Q: How does a binder grip a surface that mixes charged and polar side chains with exposed tyrosine and leucine? That is the problem at this site on the mercuric resistance operon regulatory protein, and the starting design is an 83-residue minibinder.

Target: MGRGRTIGRAAEEAGVNVETIRYYHRQGLLPEPAGSSNGFREYPQSSVEQVRFIKRAQRLGFTLSEIKELLSLGGGHCEEVQALAEEKLSEMDARIRDLSRMRETLAGLLQGCREGEGNPECPIIRAVAGDEEQQKDDY

Starting binder: MTPEELVDIAIAELDEDVKNAAARIGDGGLEDADVLARLYDEIEPVSKTFRAVSDLAEDDDEYDEIAELFDERLLEAFRKHSR

Backbone model:
Amino acid sequence: MGRGRTIGRAAEEAGVNVETIRYYHRQGLLPEPAGSSNGFREYPQSSVEQVRFIKRAQRLGFTLSEIKELLSLGGGHCEEVQALAEEKLSEMDARIRDLSRMRETLAGLLQGCREGEGNPECPIIRAVAGDEEQQKDDY
Amino acid sequence: MTPEELVDIAIAELDEDVKNAAARIGDGGLEDADVLARLYDEIEPVSKTFRAVSDLAEDDDEYDEIAELFDERLLEAFRKHSR
Repeated sequence: MGRGRTIGRAAEEAGVNVETIRYYHRQGLLPEPAGSSNGFREYPQSSVEQVRFIKRAQRLGFTLSEIKELLSLGGGHCEEVQALAEEKLSEMDARIRDLSRMRETLAGLLQGCREGEGNPECPIIRAVAGDEEQQKDDY
Repeated sequence: MTPEELVDIAIAELDEDVKNAAARIGDGGLEDADVLARLYDEIEPVSKTFRAVSDLAEDDDEYDEIAELFDERLLEAFRKHSR
């Protein structure tokens, strides 16, 4: 059987589409395979591992720019990698808090609608219609 | 057929798929590179169409031209539907 891993095999092993790998090449996220003197490209195991890393980092919410930084740091820069990860965690925490606040707001508005006595001006509708501009000093 | 004509036809055929992808993905705030990576990996018609078009390239220079144009036009279509 063939000795080299094709781009198709590498994509299969990494769990991505071939065109994803080609895009990573164009973006400088993945080095071109060595030994392409006659146009044949052979993908080493390290390329498969790098594609898997990129994919997992994207799932965690890292941008490709941040992933490029992670890749450039390598294994010998644990403190710098940790700092980047901590920053990402902080971003995630902030997004969780924002979503929680929005959920609580909607839940409160919904509760008001359910307790209404057939009032056609549901609190949700008023909030969406811009009644949020009301001054607070009269209450 | 020129690479530009080929890409324009391909992107036109993808327009509905890109519209649906933008609705699913598109909260904004994503960088261009991240949008393209997700489209290639998550939207099967995008990757299939790119392969079909890029396979028609006669040499590496034409492949590069097709790829650059496809990325550019694909991103434009995505941003159009995300607004």

A: It has to cover the nonpolar surfaces while finding partners for the polar groups it shields from water. The structures discussed here come from models, and every effect on binding is computed from them rather than measured.

Q: Taking that binder as the working design, does S47L+D71T reduce its affinity for the target?

A: Yes, predicted affinity falls sharply. Binder S47, in helix 3, rests against target E19, while D71, in helix 4, touches target Y23 and forms a salt bridge with target R26. Threonine cannot supply that charge, and leucine puts a greasy group beside an acid. Either could matter, but the variant has no reliable modelled placement to inspect.

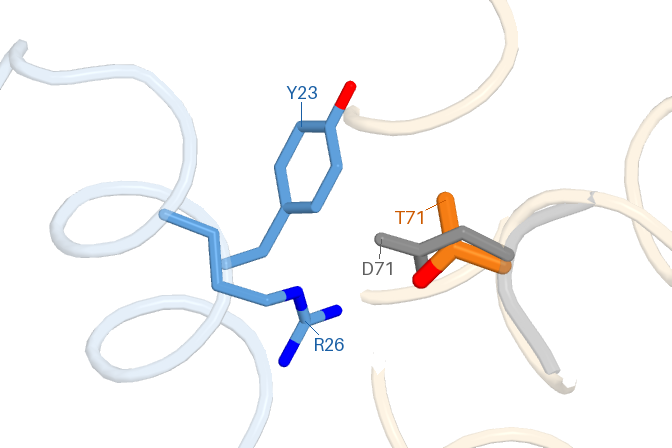
Binder D71T overlaid on the earlier pose, with the old side chain gray, the new one orange, and target Y23 and R26 blue. Throughout, dashed lines are the polar contacts of just the one model drawn; the description keeps to bonds found in a majority of the models.

Q: Is Y40Q a neutral change as far as binding goes?

A: No, it is predicted to be very detrimental. Binder Y40, in helix 2, lies against target E19 and Y23 and hydrogen bonds to target R26, while its backbone bonds to target N17. Glutamine is polar too, but probably lacks the ring's breadth and reach. How this variant would sit is uncertain.

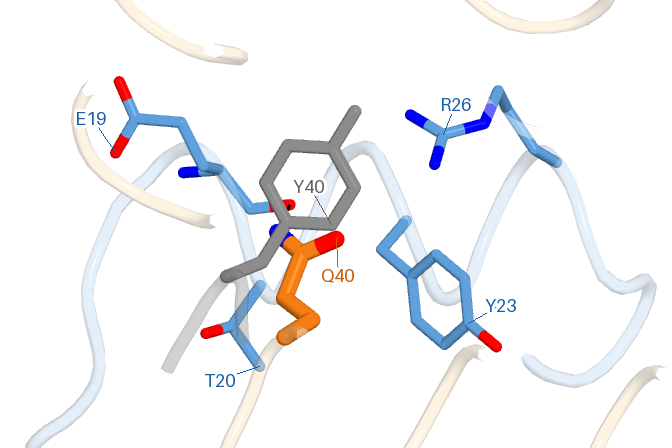
Binder Y40Q with target E19, T20, Y23 and R26.

Q: Should E31N be considered a gain-of-binding variant?

A: No, it loses much of its predicted binding, and no convincing complex emerges. Binder E31 reaches from a loop to hydrogen bond with target S65. Asparagine is shorter and uncharged, so it may be a poorer partner for that hydroxyl.

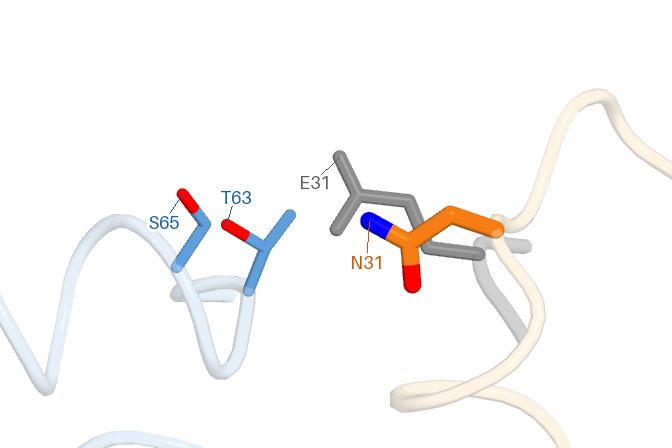
Binder E31N with target T63 and S65.

Q: Is D32T+F50W likely to hurt the interaction?

A: Yes, it is expected to hurt badly. Binder D32 only grazes target Y23, whereas F50, in helix 3, leans on target E19. Tryptophan might be too large there, but with paired mutations and no dependable placement, the cause stays open.

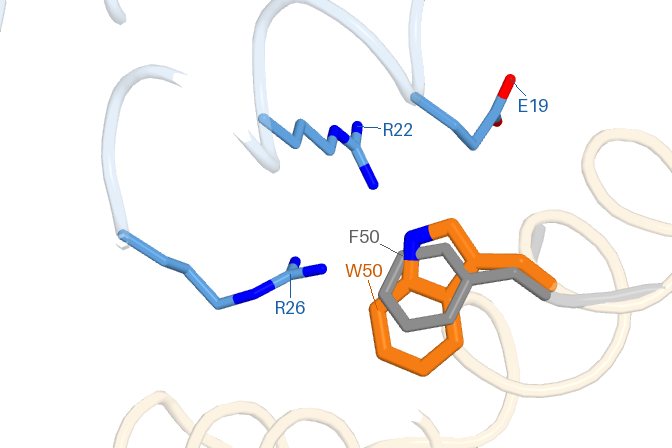
Binder F50W overlaid on the earlier pose, with target E19, R22 and R26.

Q: Does E31R+D34Y lower affinity?

A: Yes, computed affinity drops steeply, and the new contacts cannot be established. Binder E31 bonds to target S65, while D34 sits against target T63 and L64 and hydrogen bonds to the L64 backbone. Acids generally suit the start of a helix, as here on the target, so a positive arginine and a bulky tyrosine may fit poorly.

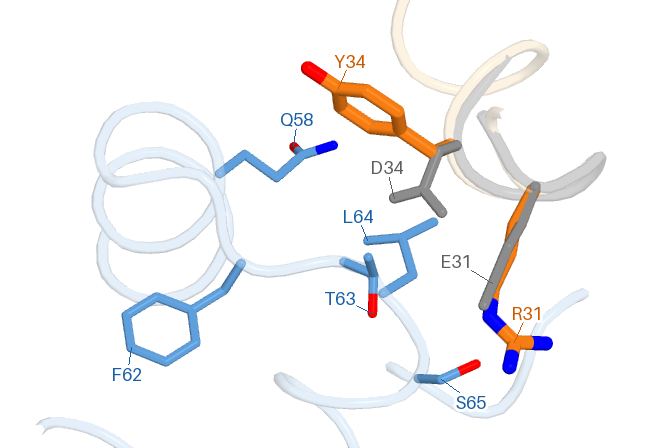
Binder E31R+D34Y overlaid on the earlier pose, with target Q58, F62, T63, L64 and S65.

Q: Is E31Q+Y40H neutral for binding?

A: No, the prediction is strongly unfavorable, with no trustworthy bound arrangement. Glutamine removes the binder's charge near target S65, and histidine offers a smaller ring where tyrosine spans target E19, Y23 and R26. Their effects cannot be separated.

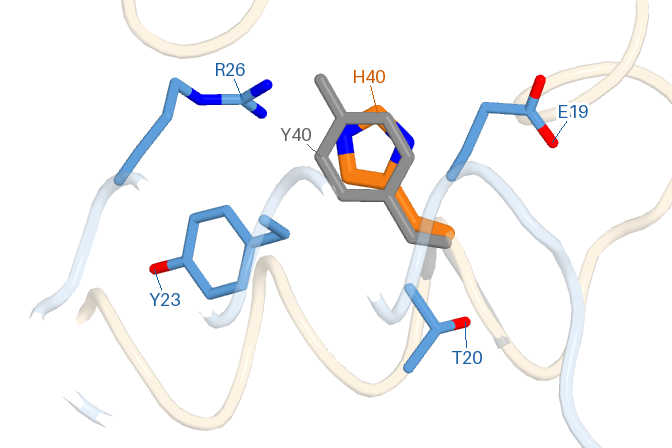
Binder Y40H overlaid on the earlier pose, with target E19, T20, Y23 and R26.

Q: Does D34M+F50R count as a gain of binding?

A: No, it is a large predicted loss. Methionine gives up the carboxylate suited to the target's L64 backbone, and arginine replaces the ring resting on target E19. Arginine could in principle pair with that acid, but the modelled complex is too uncertain to show it.

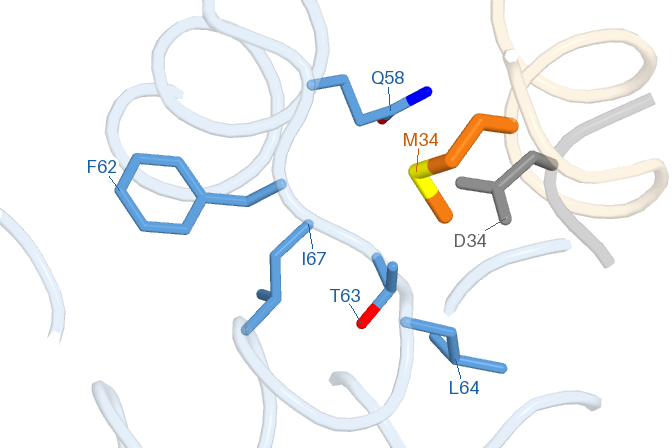
Binder D34M with target Q58, F62, T63, L64 and I67.

Q: Would L36I+R51Y be likely to harm the interaction?

A: Yes, severely, according to the prediction. Binder L36 lies against target Y23, and binder R51 against target E19. Isoleucine branches closer to the backbone, and tyrosine removes a positive charge near an acid; either might be responsible. This variant also cannot be placed reliably, so the starting binder remains the working design.

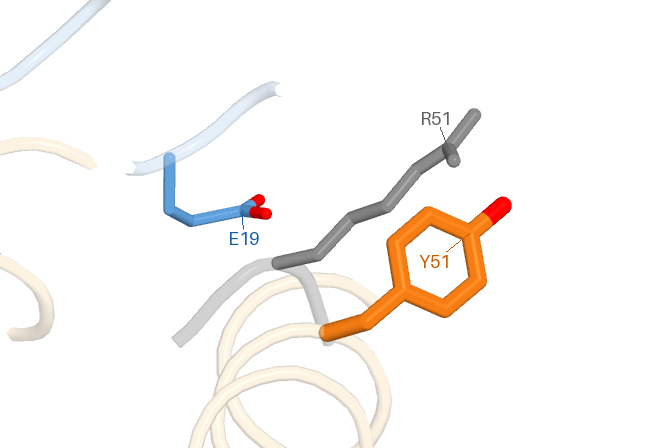
Binder R51Y with target E19.

Q: Does A33M reduce affinity for the target?

A: No, predicted affinity rises greatly. Binder A33, in helix 2, touches target L64 and hydrogen bonds through its backbone to target Y23. With methionine that bond is no longer seen, but the side chain lies against target Y23, Q27 and L64. A long, flexible, nonpolar group probably covers surface that alanine leaves open. A33M enters the working design.

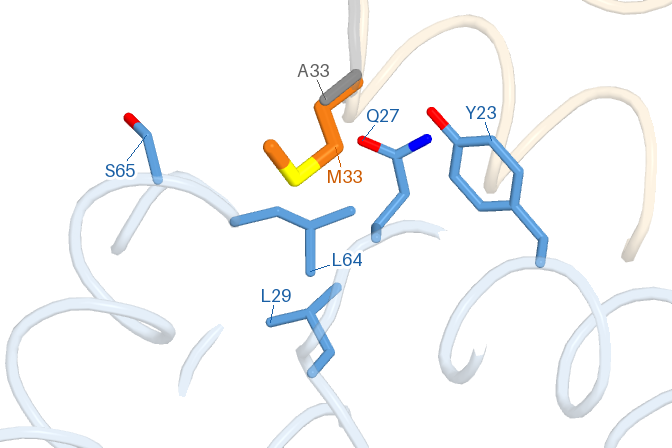
Binder A33M with target Y23, Q27, L29, L64 and S65.

Q: On that background, is Y63K a neutral change?

A: Yes, it is predicted to be about neutral. Binder Y63, in helix 4, only brushes target R22 and R26, and lysine makes no lasting contact. There seems to be little at stake here, and the mutation is not kept.

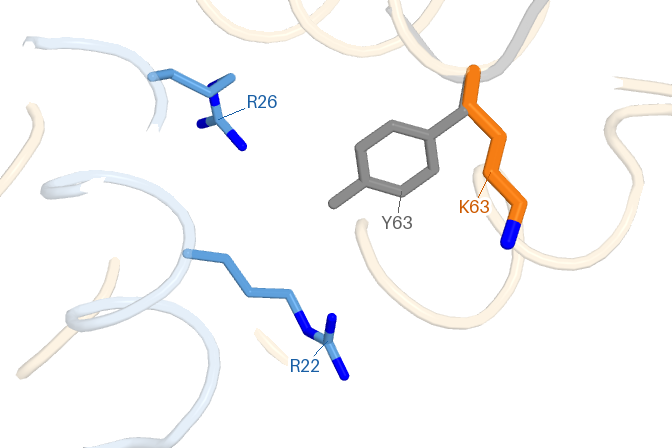
Binder Y63K with target R22 and R26.

Q: Should A67L be considered a gain-of-binding variant?

A: No, modelled binding is far weaker. Binder A67, in helix 4, touches target R26, and leucine does too, but the hydrogen bond from binder Y40 to that arginine disappears. The extra bulk may disturb how the arginine sits among its partners, so alanine stays.

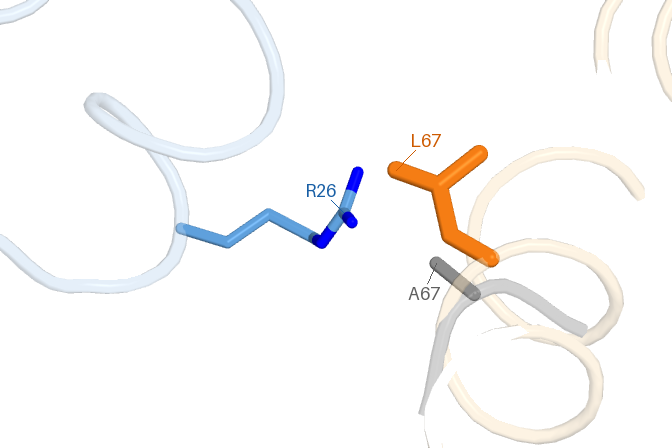
Binder A67L with target R26.

Q: Is D41N likely to hurt the interaction?

A: No, it is expected to stay about the same. Binder D41, in helix 2, contacts target V16 and T20, hydrogen bonds to T20 and the N17 backbone, and forms a salt bridge with target K55. Asparagine keeps all of these but the bridge, while a bond from its own backbone shifts from target N17 to T20. Hydrogen bonding thus seems more important here than charge. The working design is unchanged.

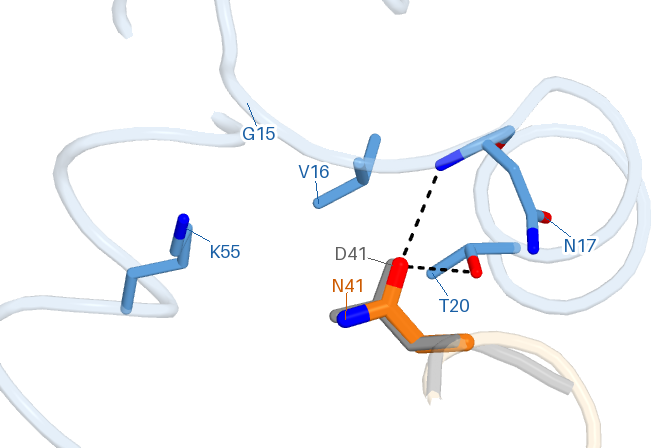
Binder D41N with target G15, V16, N17, T20 and K55.

Q: Does L36M+D41E weaken affinity?

A: No, computed affinity increases, and both mutations join the working design. Binder M36 rests on target Y23 as leucine does. Binder E41 still touches target V16 and bonds to T20 and the N17 backbone, but sheds other contacts, including the bridge to target K55. Meanwhile binder M33 trades target Y23 for S65. These contacts do not clearly explain the gain, and neither mutation can be credited alone.

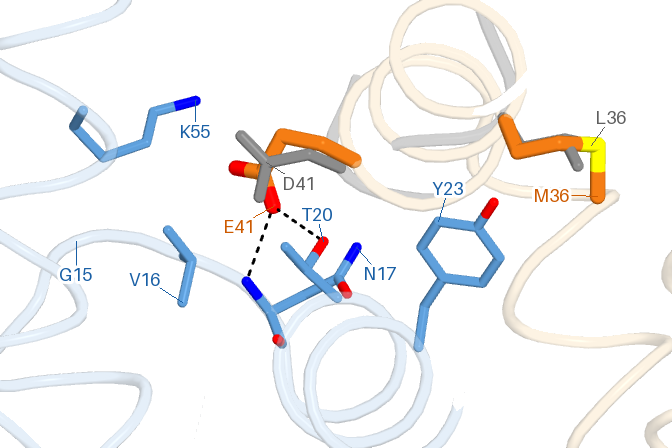
Binder L36M+D41E with target V16, N17, T20, Y23 and K55.

Q: Is E31Q+Y63A neutral as far as binding goes?

A: No, it is predicted to be highly detrimental and is set aside. Binder E31 touches target T63 and hydrogen bonds to S65, whereas glutamine merely skims that serine. Binder A63 loses the tyrosine's faint contact with target R22 and R26. Since Y63K is tolerated, the lost hydrogen bond is the likelier cause, though E31Q is not isolated here.

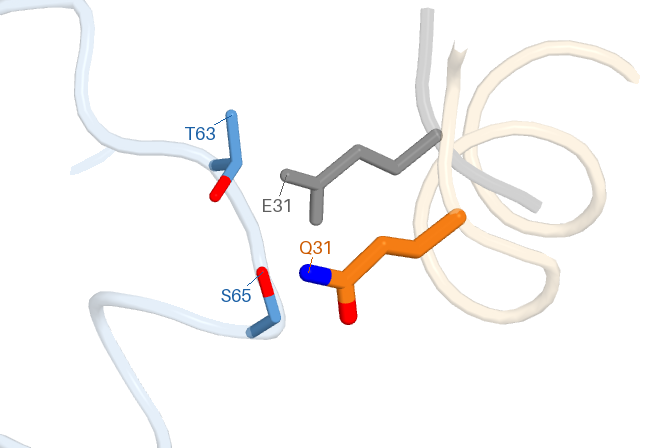
Binder E31Q with target T63 and S65.

Q: Is R51Q a gain-of-binding variant?

A: No, predicted binding falls a long way. In the working design, binder R51 forms a salt bridge with target E19, while glutamine holds no stable contact. Binder A37 also leaves target Y23, and binder E41 loses target V16 and the N17 backbone. New contacts, from binder M33 to target Y23 and L29 and from binder E41 to target K55, apparently do not compensate. The bridge to E19 may help seat the whole binder, and arginine is retained.

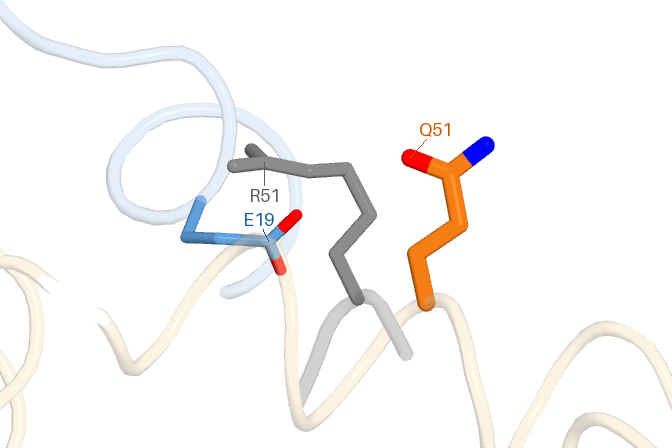
Binder R51Q with target E19.

Q: Is D32E likely to harm the interaction?

A: No, the modelled interaction hardly changes. Either acid at this position in the binder's helix 2 only grazes target Y23, so the added length seems to find nothing useful. The mutation is not carried forward.

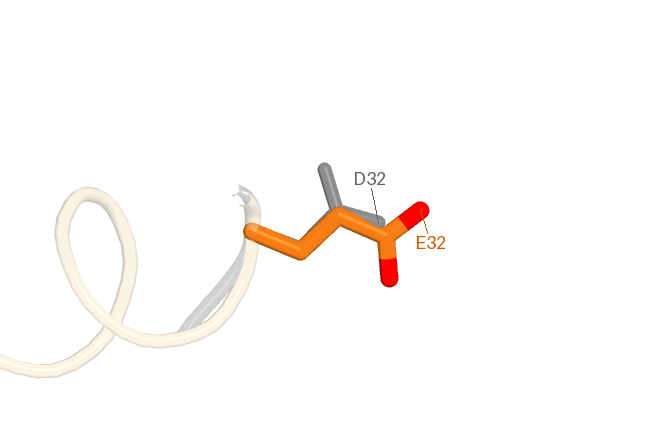
Binder D32E, with no target residue close enough to be drawn.

Q: Which design comes out best overall?

A: The one carrying A33M+L36M+D41E. It is predicted to bind far better than the starting binder, and its interface is modelled with confidence.

Final binder: MTPEELVDIAIAELDEDVKNAAARIGDGGLEDMDVMARLYEEIEPVSKTFRAVSDLAEDDDEYDEIAELFDERLLEAFRKHSR

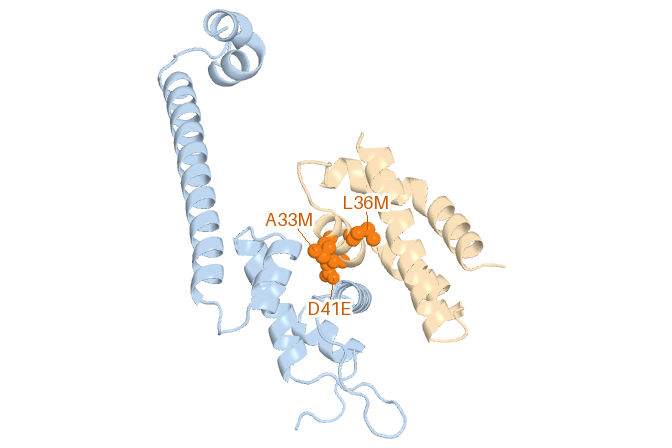
The final complex, with the target pale blue, the binder pale orange, and the side chains from A33M+L36M+D41E as orange spheres.

Q: What does this target want from a binder?

A: The predictions favor an interface centered on the binder's helix 2. Methionine at 33, reaching target Q27 and L64, is the clearest individual gain. Binder M36, A37 and Y40 gather around target Y23, with the Y40 ring also spanning target E19 and R26. Position 41 seems to need a hydrogen bond partner for target T20 and the N17 backbone more than a charge, and the benefit of E41 is seen only together with M36.

Around that core, they favor glutamate at binder 31 for target S65, arginine at 51 for target E19, and a small residue at 67 beside target R26. Binder D34, S47, F50 and D71 also look worth keeping, though they are changed only in paired variants with uncertain structures. Binder positions 32 and 63 each tolerate the single mutation tried there.

The changes to avoid in the binder, by these predictions, are shortening or neutralizing E31, giving up the ring at 40, removing the positive charge at 51, and adding bulk at 67.